Biochemist: The target is a Fis family transcriptional regulator from Demequina, possibly a single domain of it: MRWEALFRDLEAQADAQADEQWRHEVAERTRGERASVTVAARVAAARGGSVSAVLRDGTRVSGVLVDSGGDWALVTDGGRQHLVSLASVAVLDGLPRRADVLSAVESRLSIAHALRALSRERARVAVRTGVEVAGVIVGVGADHINVLTDAGVTTTVPLASILEVAQG

The starting design is an 80-residue minibinder: SDDELEELMELMELSKEELVKTKKRLKKVQKRLKESEGEESEEEREEDEEEAYYLKRQIERLMRIKPFIAEEMAAEMESQ

Backbone model:
Amino acid sequence: MRWEALFRDLEAQADAQADEQWRHEVAERTRGERASVTVAARVAAARGGSVSAVLRDGTRVSGVLVDSGGDWALVTDGGRQHLVSLASVAVLDGLPRRADVLSAVESRLSIAHALRALSRERARVAVRTGVEVAGVIVGVGADHINVLTDAGVTTTVPLASILEVAQG
Amino acid sequence: SDDELEELMELMELSKEELVKTKKRLKKVQKRLKESEGEESEEEREEDEEEAYYLKRQIERLMRIKPFIAEEMAAEMESQ
Repeated sequence: MRWEALFRDLEAQADAQADEQWRHEVAERTRGERASVTVAARVAAARGGSVSAVLRDGTRVSGVLVDSGGDWALVTDGGRQHLVSLASVAVLDGLPRRADVLSAVESRLSIAHALRALSRERARVAVRTGVEVAGVIVGVGADHINVLTDAGVTTTVPLASILEVAQG
Repeated sequence: SDDELEELMELMELSKEELVKTKKRLKKVQKRLKESEGEESEEEREEDEEEAYYLKRQIERLMRIKPFIAEEMAAEMESQ
């Protein structure tokens, strides 16, 4: 799977430098400190499970949650992969009650980073914004992407307008 | 851009630091679970098991993130 290249190996070292505060924070958040729980944290905990999202334009994206970040989720339905903007989601079903704690790294890895990785694969995508823009992502700026459409025109899509980007 | 590469370098450093810290924490929790068998209350043991579960999940996410950041950095360097 092309998206699985994002999820690669680590030659990590494991030595305990215990962070006593982490133990307490993790236990509190896991045991239902619900006021501090975010949708992104619950989506992270749902990885590997089935989820269903209704986007603000009424579109439904359903499948297995492959991965997520602070503002995005990657969902596969077996045939297509959907990079969903979490801000665009009106309703989520299939989330467990449990939530993960997102690291600072995860929170900073935005949908723009995921789009840059997707752009390097040069695969044809369908960008849903309320209208569909189909083509190849040829640039990712700070707050927009550029898509070379099937008609040969380069068009600009603001990140804030993106509901999801589908490939497959 | 230079700003994007700098951000990626910061993210890579953070991911390495967090991964090391998280793995060390997991080892401490696992050692506590092994050495205190029978001497902890059921509640204390459940807390340690929950923490270990959570730390393992964090390690899995960080291990997926590092190569992603590395690929982003390599791509950014080539564009300069």

Where do they meet?

Structural biologist: Two binder helices lie across the target's loop around Asp100 and the stretch from Val105 to Arg120, also reaching Trp22 and Arg23. Every structure and binding effect here is a computed prediction, not a measurement. Each variant is compared with the template, the best design so far.

Biochemist: Take arginine 25 to leucine, lysine 28 to valine, arginine 64 to tyrosine and glutamate 71 to tryptophan. Arg25 hydrogen-bonds to the target's Asp19 backbone, Arg64 pairs with its Asp67, and the others make no lasting contact. Is predicted binding more or less avid?

Structural biologist: Less avid, it seems. The binder shifts, bringing Leu25 and Val28 against the target's Val26 and its neighbors, while neither new aromatic finds a partner. The greasy contacts may not repay the lost polar ones.

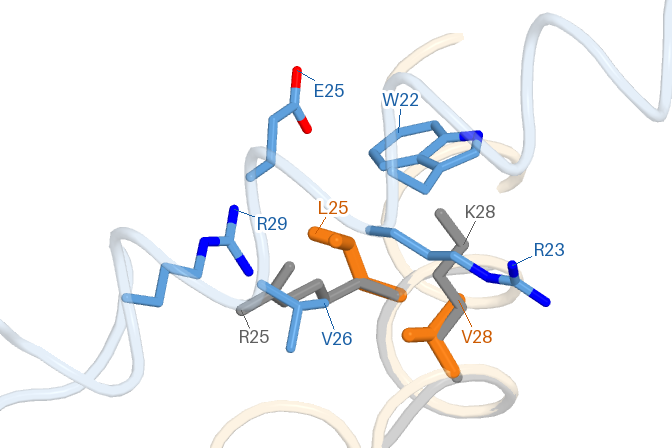
Arginine 25 to leucine and lysine 28 to valine near target Trp22, Arg23 and Val26, with the old binder overlaid on the new pose; old side chains are gray, new ones orange and target residues blue. These views use one predicted model apiece and draw its polar contacts as dashes; only those that persist from model to model count as bonds in the text.

Biochemist: Does valine 20 to threonine, at a position with no stable target contact, compromise recognition?

Structural biologist: No, predicted recognition is unaffected. Threonine makes no contact either, and the template stays.

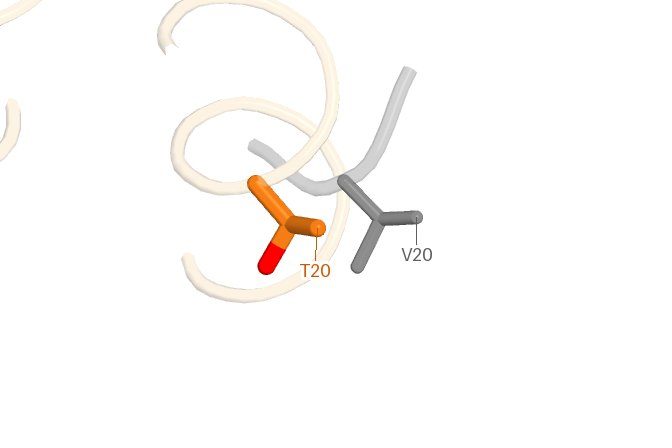
Valine 20 to threonine, with no target residue close enough to draw.

Biochemist: Tyr54 rests on the target's Asp100 and Val101. Is the tyrosine 54 to phenylalanine variant a stronger binder?

Structural biologist: No, it is predicted to be equivalent, so tyrosine stays. Phenylalanine meets the target's Val26, Thr30 and Asp100, suggesting the hydroxyl is dispensable.

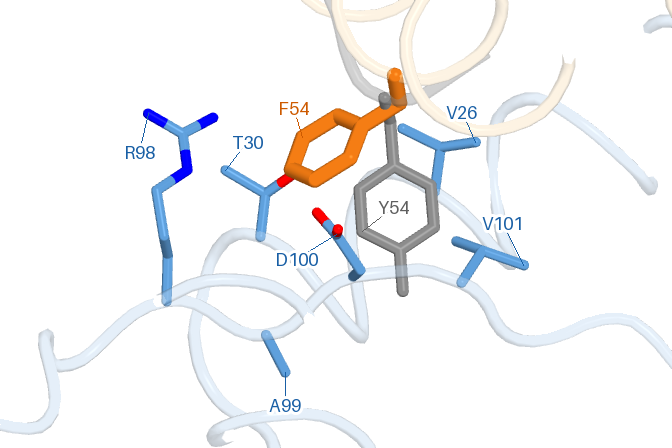
Tyrosine 54 to phenylalanine among target Val26, Thr30, Asp100 and Val101.

Biochemist: Gln58 only grazes the target's Val101 and Ser103. What consequence does glutamine 58 to methionine have?

Structural biologist: Modelled binding becomes stronger, and this is the new template. Methionine nestles against the target's Trp22, Val101, Leu102 and Ser103; a flexible, nonpolar chain probably suits that largely hydrophobic patch better than an amide. The binder's Glu18 also gains hydrogen bonds to the backbone of Ala104 and Val105.

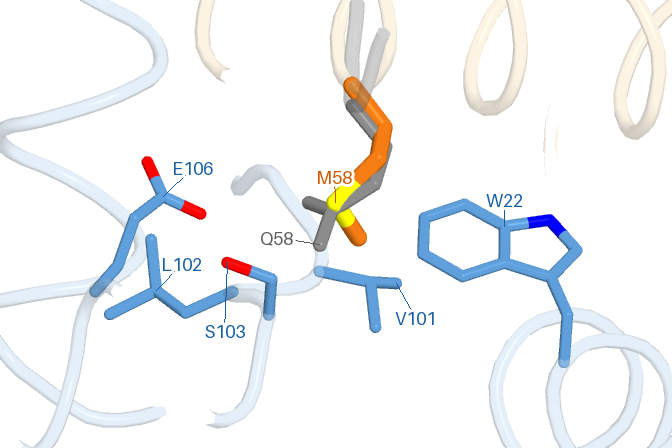
Glutamine 58 to methionine beside target Trp22, Val101, Leu102 and Ser103.

Biochemist: Consider glutamate 10 to phenylalanine, leucine 14 to alanine, lysine 16 to tyrosine and isoleucine 65 to proline. On the target, Glu10 pairs with Arg108, Leu14 covers Ala104 and Val105, and Ile65 meets Val105, Glu106 and Leu109; Lys16 is free. Is binding impaired?

Structural biologist: Yes, severely, in the prediction. Phe10 and Ala14 only skim the target, and Tyr16 and Pro65 make no lasting contact. Lost packing and a proline within a helix are plausible causes, though they can't be separated.

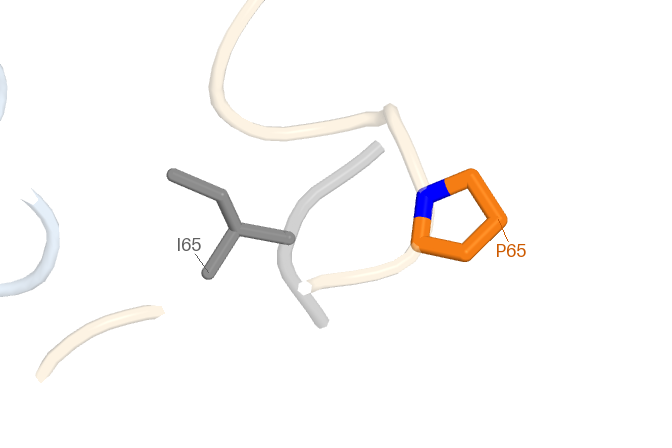
Isoleucine 65 to proline, the old binder overlaid on the new pose, with no target residue close enough to draw.

Biochemist: Does glutamate 10 to glutamine alone, at that salt bridge with the target's Arg108, help or hurt?

Structural biologist: Neither, by prediction, so glutamate stays. Glutamine hydrogen-bonds to the same arginine, which apparently suffices.

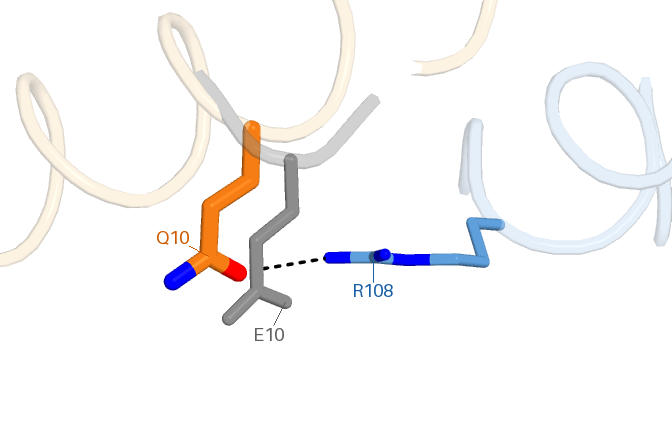
Glutamate 10 to glutamine beside target Arg108.

Biochemist: Glu7 brushes the target's Arg108 and His113, and Glu50 pairs with its Arg98. After glutamate 7 to aspartate and glutamate 50 to asparagine, is binding more or less avid?

Structural biologist: More avid, the prediction says, and both enter the template. Asp7 forms a salt bridge with Arg108 and a hydrogen bond to His113, while Asn50 trades Arg98 for a hydrogen bond to the target's Thr30. The shorter acid may place its charge better, but either substitution could be responsible.

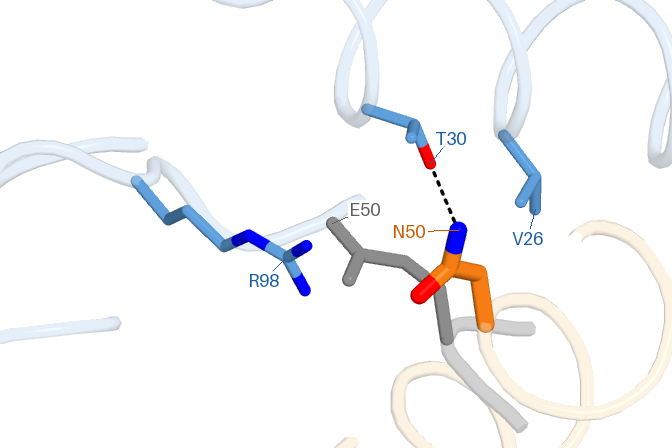
Glutamate 50 to asparagine near target Val26, Thr30 and Arg98.

Biochemist: Take leucine 14 to phenylalanine, glutamate 18 to histidine, lysine 28 to asparagine and glutamate 47 to alanine. On the target, Leu14 covers Ala104 and Val105, Glu18 hydrogen-bonds to their backbone and to Ser103, and Lys28 now pairs with Asp19; Glu47 is free. Is recognition compromised?

Structural biologist: Yes, predicted recognition suffers badly. Phe14 keeps its contacts and Ala47 grazes the target's Val26, but His18 loses the hydrogen bonds and Asn28 the salt bridge. The binder's Asp7 and Glu10 also lose their bridges to Arg108. That loss of polar anchors probably matters.

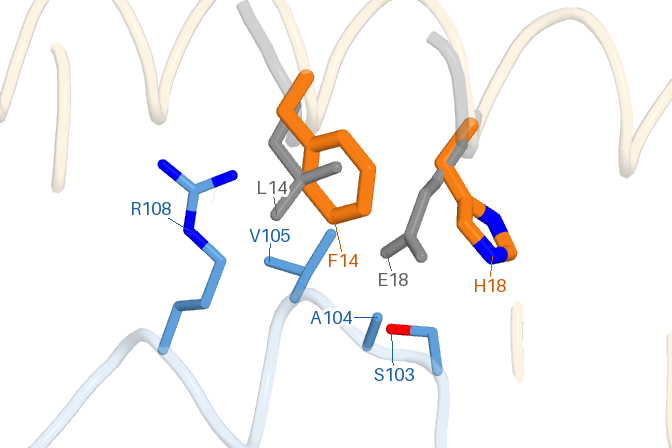
Glutamate 18 to histidine and leucine 14 to phenylalanine near target Ser103, Ala104, Val105 and Arg108.

Biochemist: Leu11 sits against the target's Val105, Arg108 and His113. Is the leucine 11 to glutamine variant stronger than the template?

Structural biologist: No, it is predicted to be far weaker. Glutamine hardly reaches those residues, and the binder's Asp7 loses its bond to His113. As a lone substitution, this is good evidence that the spot wants a nonpolar side chain.

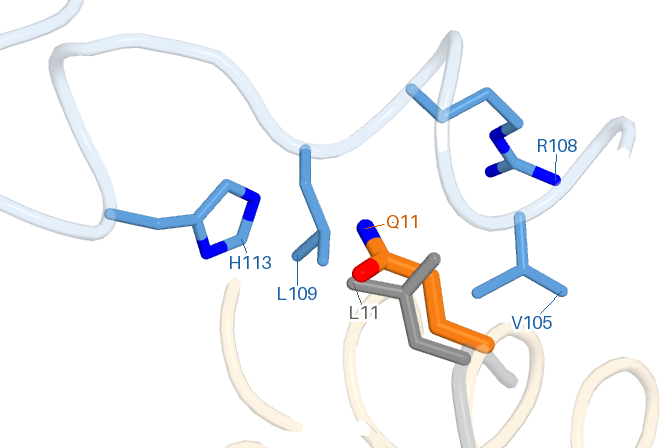
Leucine 11 to glutamine among target Val105, Arg108, Leu109 and His113.

Biochemist: Arg32 lies near a like charge, the target's Arg23. What follows from arginine 32 to valine?

Structural biologist: Nothing; computed binding is about unchanged, and so is the template. Valine makes no contact, and the binder's Arg25 now approaches Arg23, perhaps cancelling any relief.

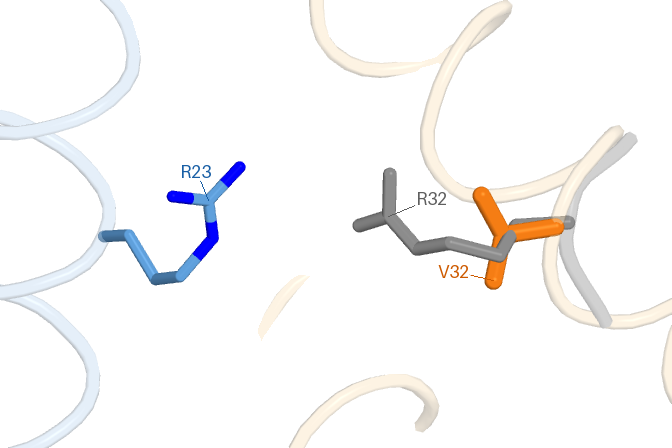
Arginine 32 to valine near target Arg23.

Biochemist: Glu18 holds the target's Ser103 to Val105, while Arg61 bridges its Asp100 and Glu106 and bonds to the Val101 backbone. Do glutamate 18 to aspartate and arginine 61 to threonine impair binding?

Structural biologist: Yes, predicted binding is impaired. Asp18 keeps the backbone bonds, though not the one to Ser103. Thr61 hydrogen-bonds to the target's Arg47 but gives up both salt bridges, which I suspect is the greater cost.

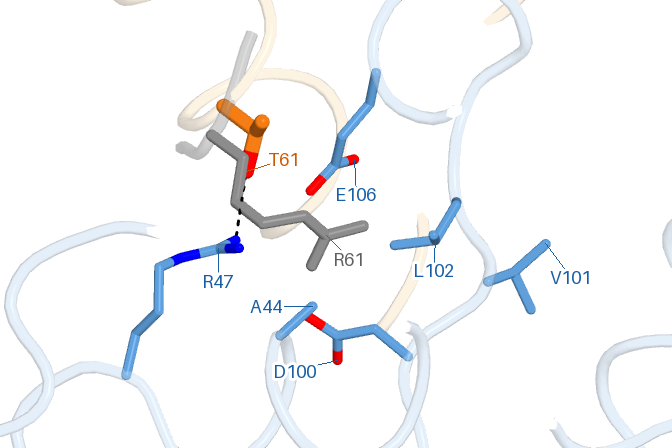
Arginine 61 to threonine near target Arg47, Asp100, Val101 and Glu106.

Biochemist: Now leucine 11 to proline, leucine 14 to phenylalanine, glutamate 51 to glutamine and leucine 62 to valine. Leu11 and Leu14 flank the target's Val105, Leu62 grazes it, and Glu51 bonds with its Trp22 and Arg23. Help or hurt?

Structural biologist: They are predicted to hurt greatly. No reliable arrangement emerges, so contacts can't explain it, though proline could distort the first helix at a sensitive position.

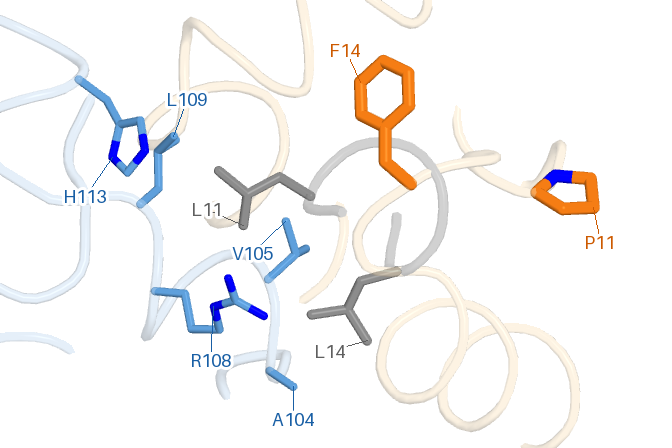
Leucine 11 to proline and leucine 14 to phenylalanine, overlaid on the template's pose near target Val105, Arg108 and His113.

Biochemist: Asp48 pairs with the target's Arg23. After aspartate 48 to histidine, is binding more or less avid?

Structural biologist: Apparently neither; modelled binding looks unchanged, and the template stands. Histidine makes no lasting contact, so that bridge seems expendable.

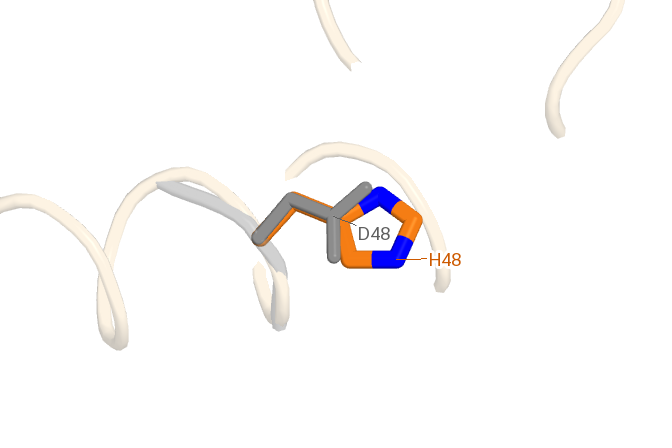
Aspartate 48 to histidine, the old binder overlaid on the new pose, with no target residue close enough to draw.

Biochemist: Asp7 engages the target's Arg108 and His113, and Arg64 lies against its Arg47. Do aspartate 7 to tyrosine and arginine 64 to tyrosine compromise recognition?

Structural biologist: Yes, predicted recognition drops sharply. Tyr7 touches His113 and bonds to the Arg108 backbone but cannot form the salt bridge, and Tyr64 only skims the target's Asp67. The binder's Leu11 loses Val105 and His113, perhaps crowded out by the ring at 7.

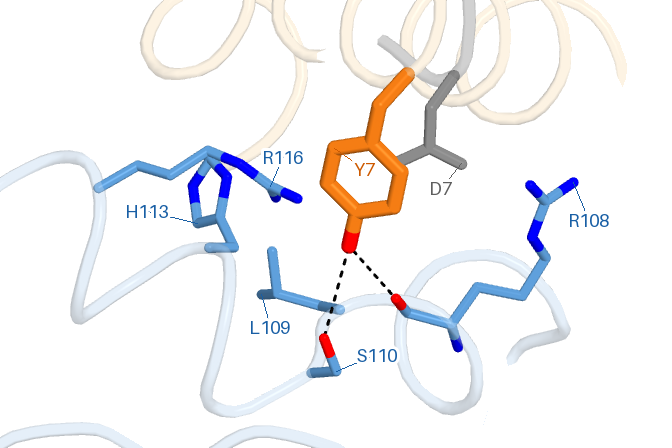
Aspartate 7 to tyrosine near target Arg108, His113 and Arg116.

Biochemist: Glu18 bonds to the target's Ser103, Ala104 and Val105, and Asn50 to its Thr30. Is a variant with glutamate 18 to tyrosine and asparagine 50 to glutamine stronger?

Structural biologist: No, weaker, as modelled. Tyr18 reaches the target's Trp22 but keeps only the Ala104 hydrogen bond, and Gln50 touches Thr30 without bonding. The binder's Leu11 and Ser15 leave Val105. Added bulk seems a poor exchange for those bonds.

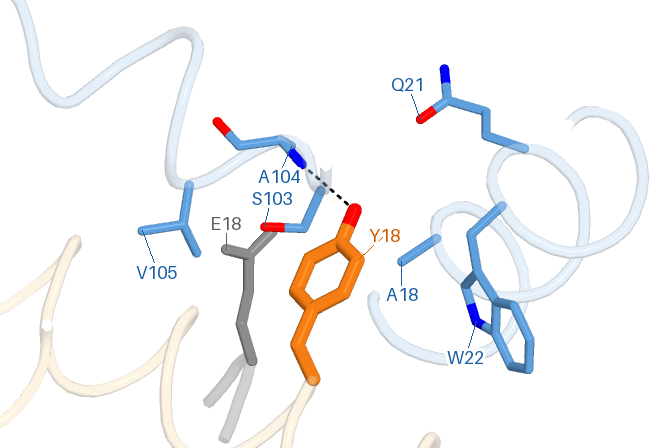
Glutamate 18 to tyrosine near target Trp22, Ser103, Ala104 and Val105.

Biochemist: Take glutamate 18 to aspartate, aspartate 48 to histidine, asparagine 50 to aspartate and tyrosine 54 to glutamate. On the target, Glu18 holds Ser103 to Val105, Asp48 pairs with Arg23, Asn50 bonds to Thr30, and Tyr54 now touches Trp22, Val26, Arg29 and Val101. What is the consequence?

Structural biologist: Predicted binding becomes stronger, and all four enter the template. Asp50 and Glu54 both form salt bridges with the target's Arg31, and Glu54 bonds to the Val101 backbone, despite the nearby negative charge of Asp100. Asp18 keeps its backbone bonds, while His48 is free. The Arg31 pairing may outweigh the binder's lost bridges to Asp19, but no substitution is isolated here.

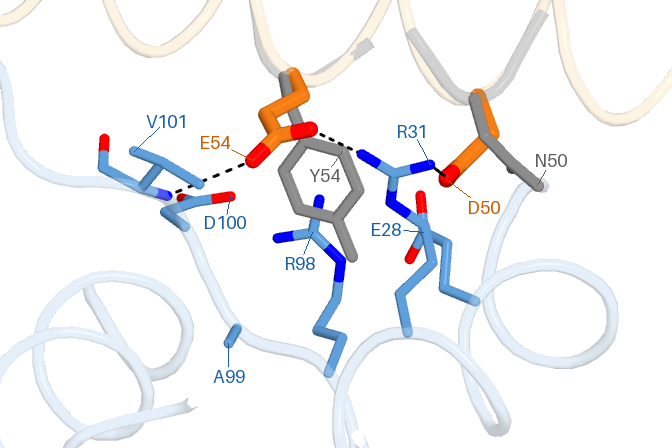
Tyrosine 54 to glutamate and asparagine 50 to aspartate near target Arg31, Asp100 and Val101, with the old binder overlaid on the new pose.

Biochemist: Consider glutamate 4 to tryptophan, aspartate 7 to alanine, leucine 14 to lysine and isoleucine 65 to valine. The acids pair with the target's Arg116 and Arg108, respectively, and Leu14 and Ile65 both meet its Val105. Is binding impaired?

Structural biologist: Yes, predicted binding is severely impaired. With no trustworthy pose, I can only suspect the removal of two acids and the added charge beside Val105.

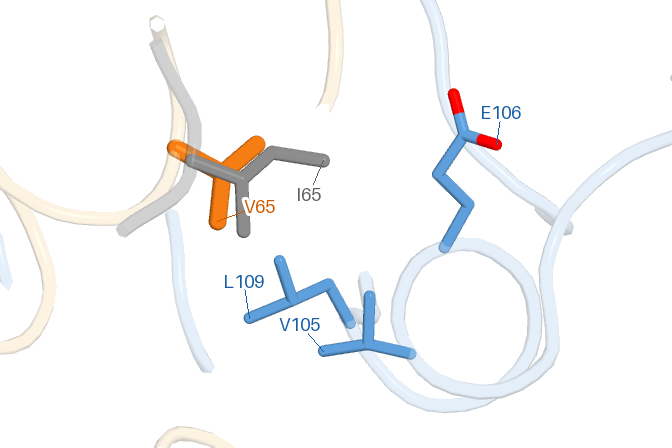
Isoleucine 65 to valine, overlaid on the template's pose near target Val105, Glu106 and Leu109.

Biochemist: Which design is best overall?

Structural biologist: The template with Asp7, Asp18, His48, Asp50, Glu54 and Met58, predicted to bind far better than the start, with a confidently modelled interface: SDDELEDLMELMELSKEDLVKTKKRLKKVQKRLKESEGEESEEEREEHEDEAYELKRMIERLMRIKPFIAEEMAAEMESQ

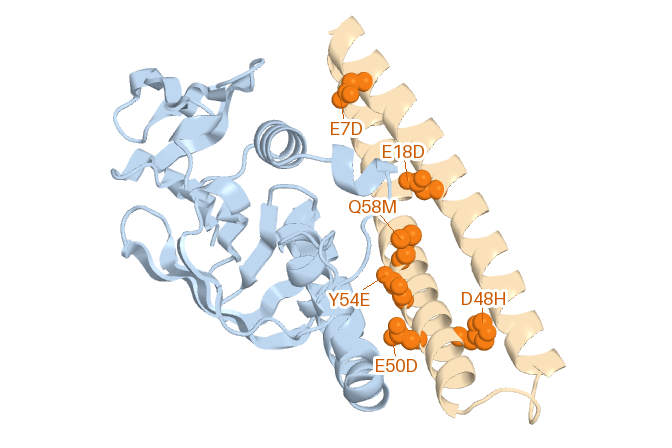
The final complex, target pale blue and binder pale orange, with side chains that differ from the start as orange spheres.

Biochemist: So what does this target want from a binder?

Structural biologist: The predictions favor nonpolar contacts ringed by matched charges. Single substitutions support the binder's Leu11, against the target's Val105, and Met58, against its Val101. The other evidence comes from combinations. It favors binder Leu14 and Ile65 around Val105, aspartate at 7 for Arg108 and His113, an acid at 18 for the Ala104 and Val105 backbone, acids at 50 and 54 for Arg31, and arginine at 61 for Asp100 and Glu106. Binder positions 20, 32 and 48 look tolerant, and 10 accepts glutamine. The predictions argue against glutamine at 11, rings at 7 or 18, a short neutral residue at 61, and prolines in the contacting helices.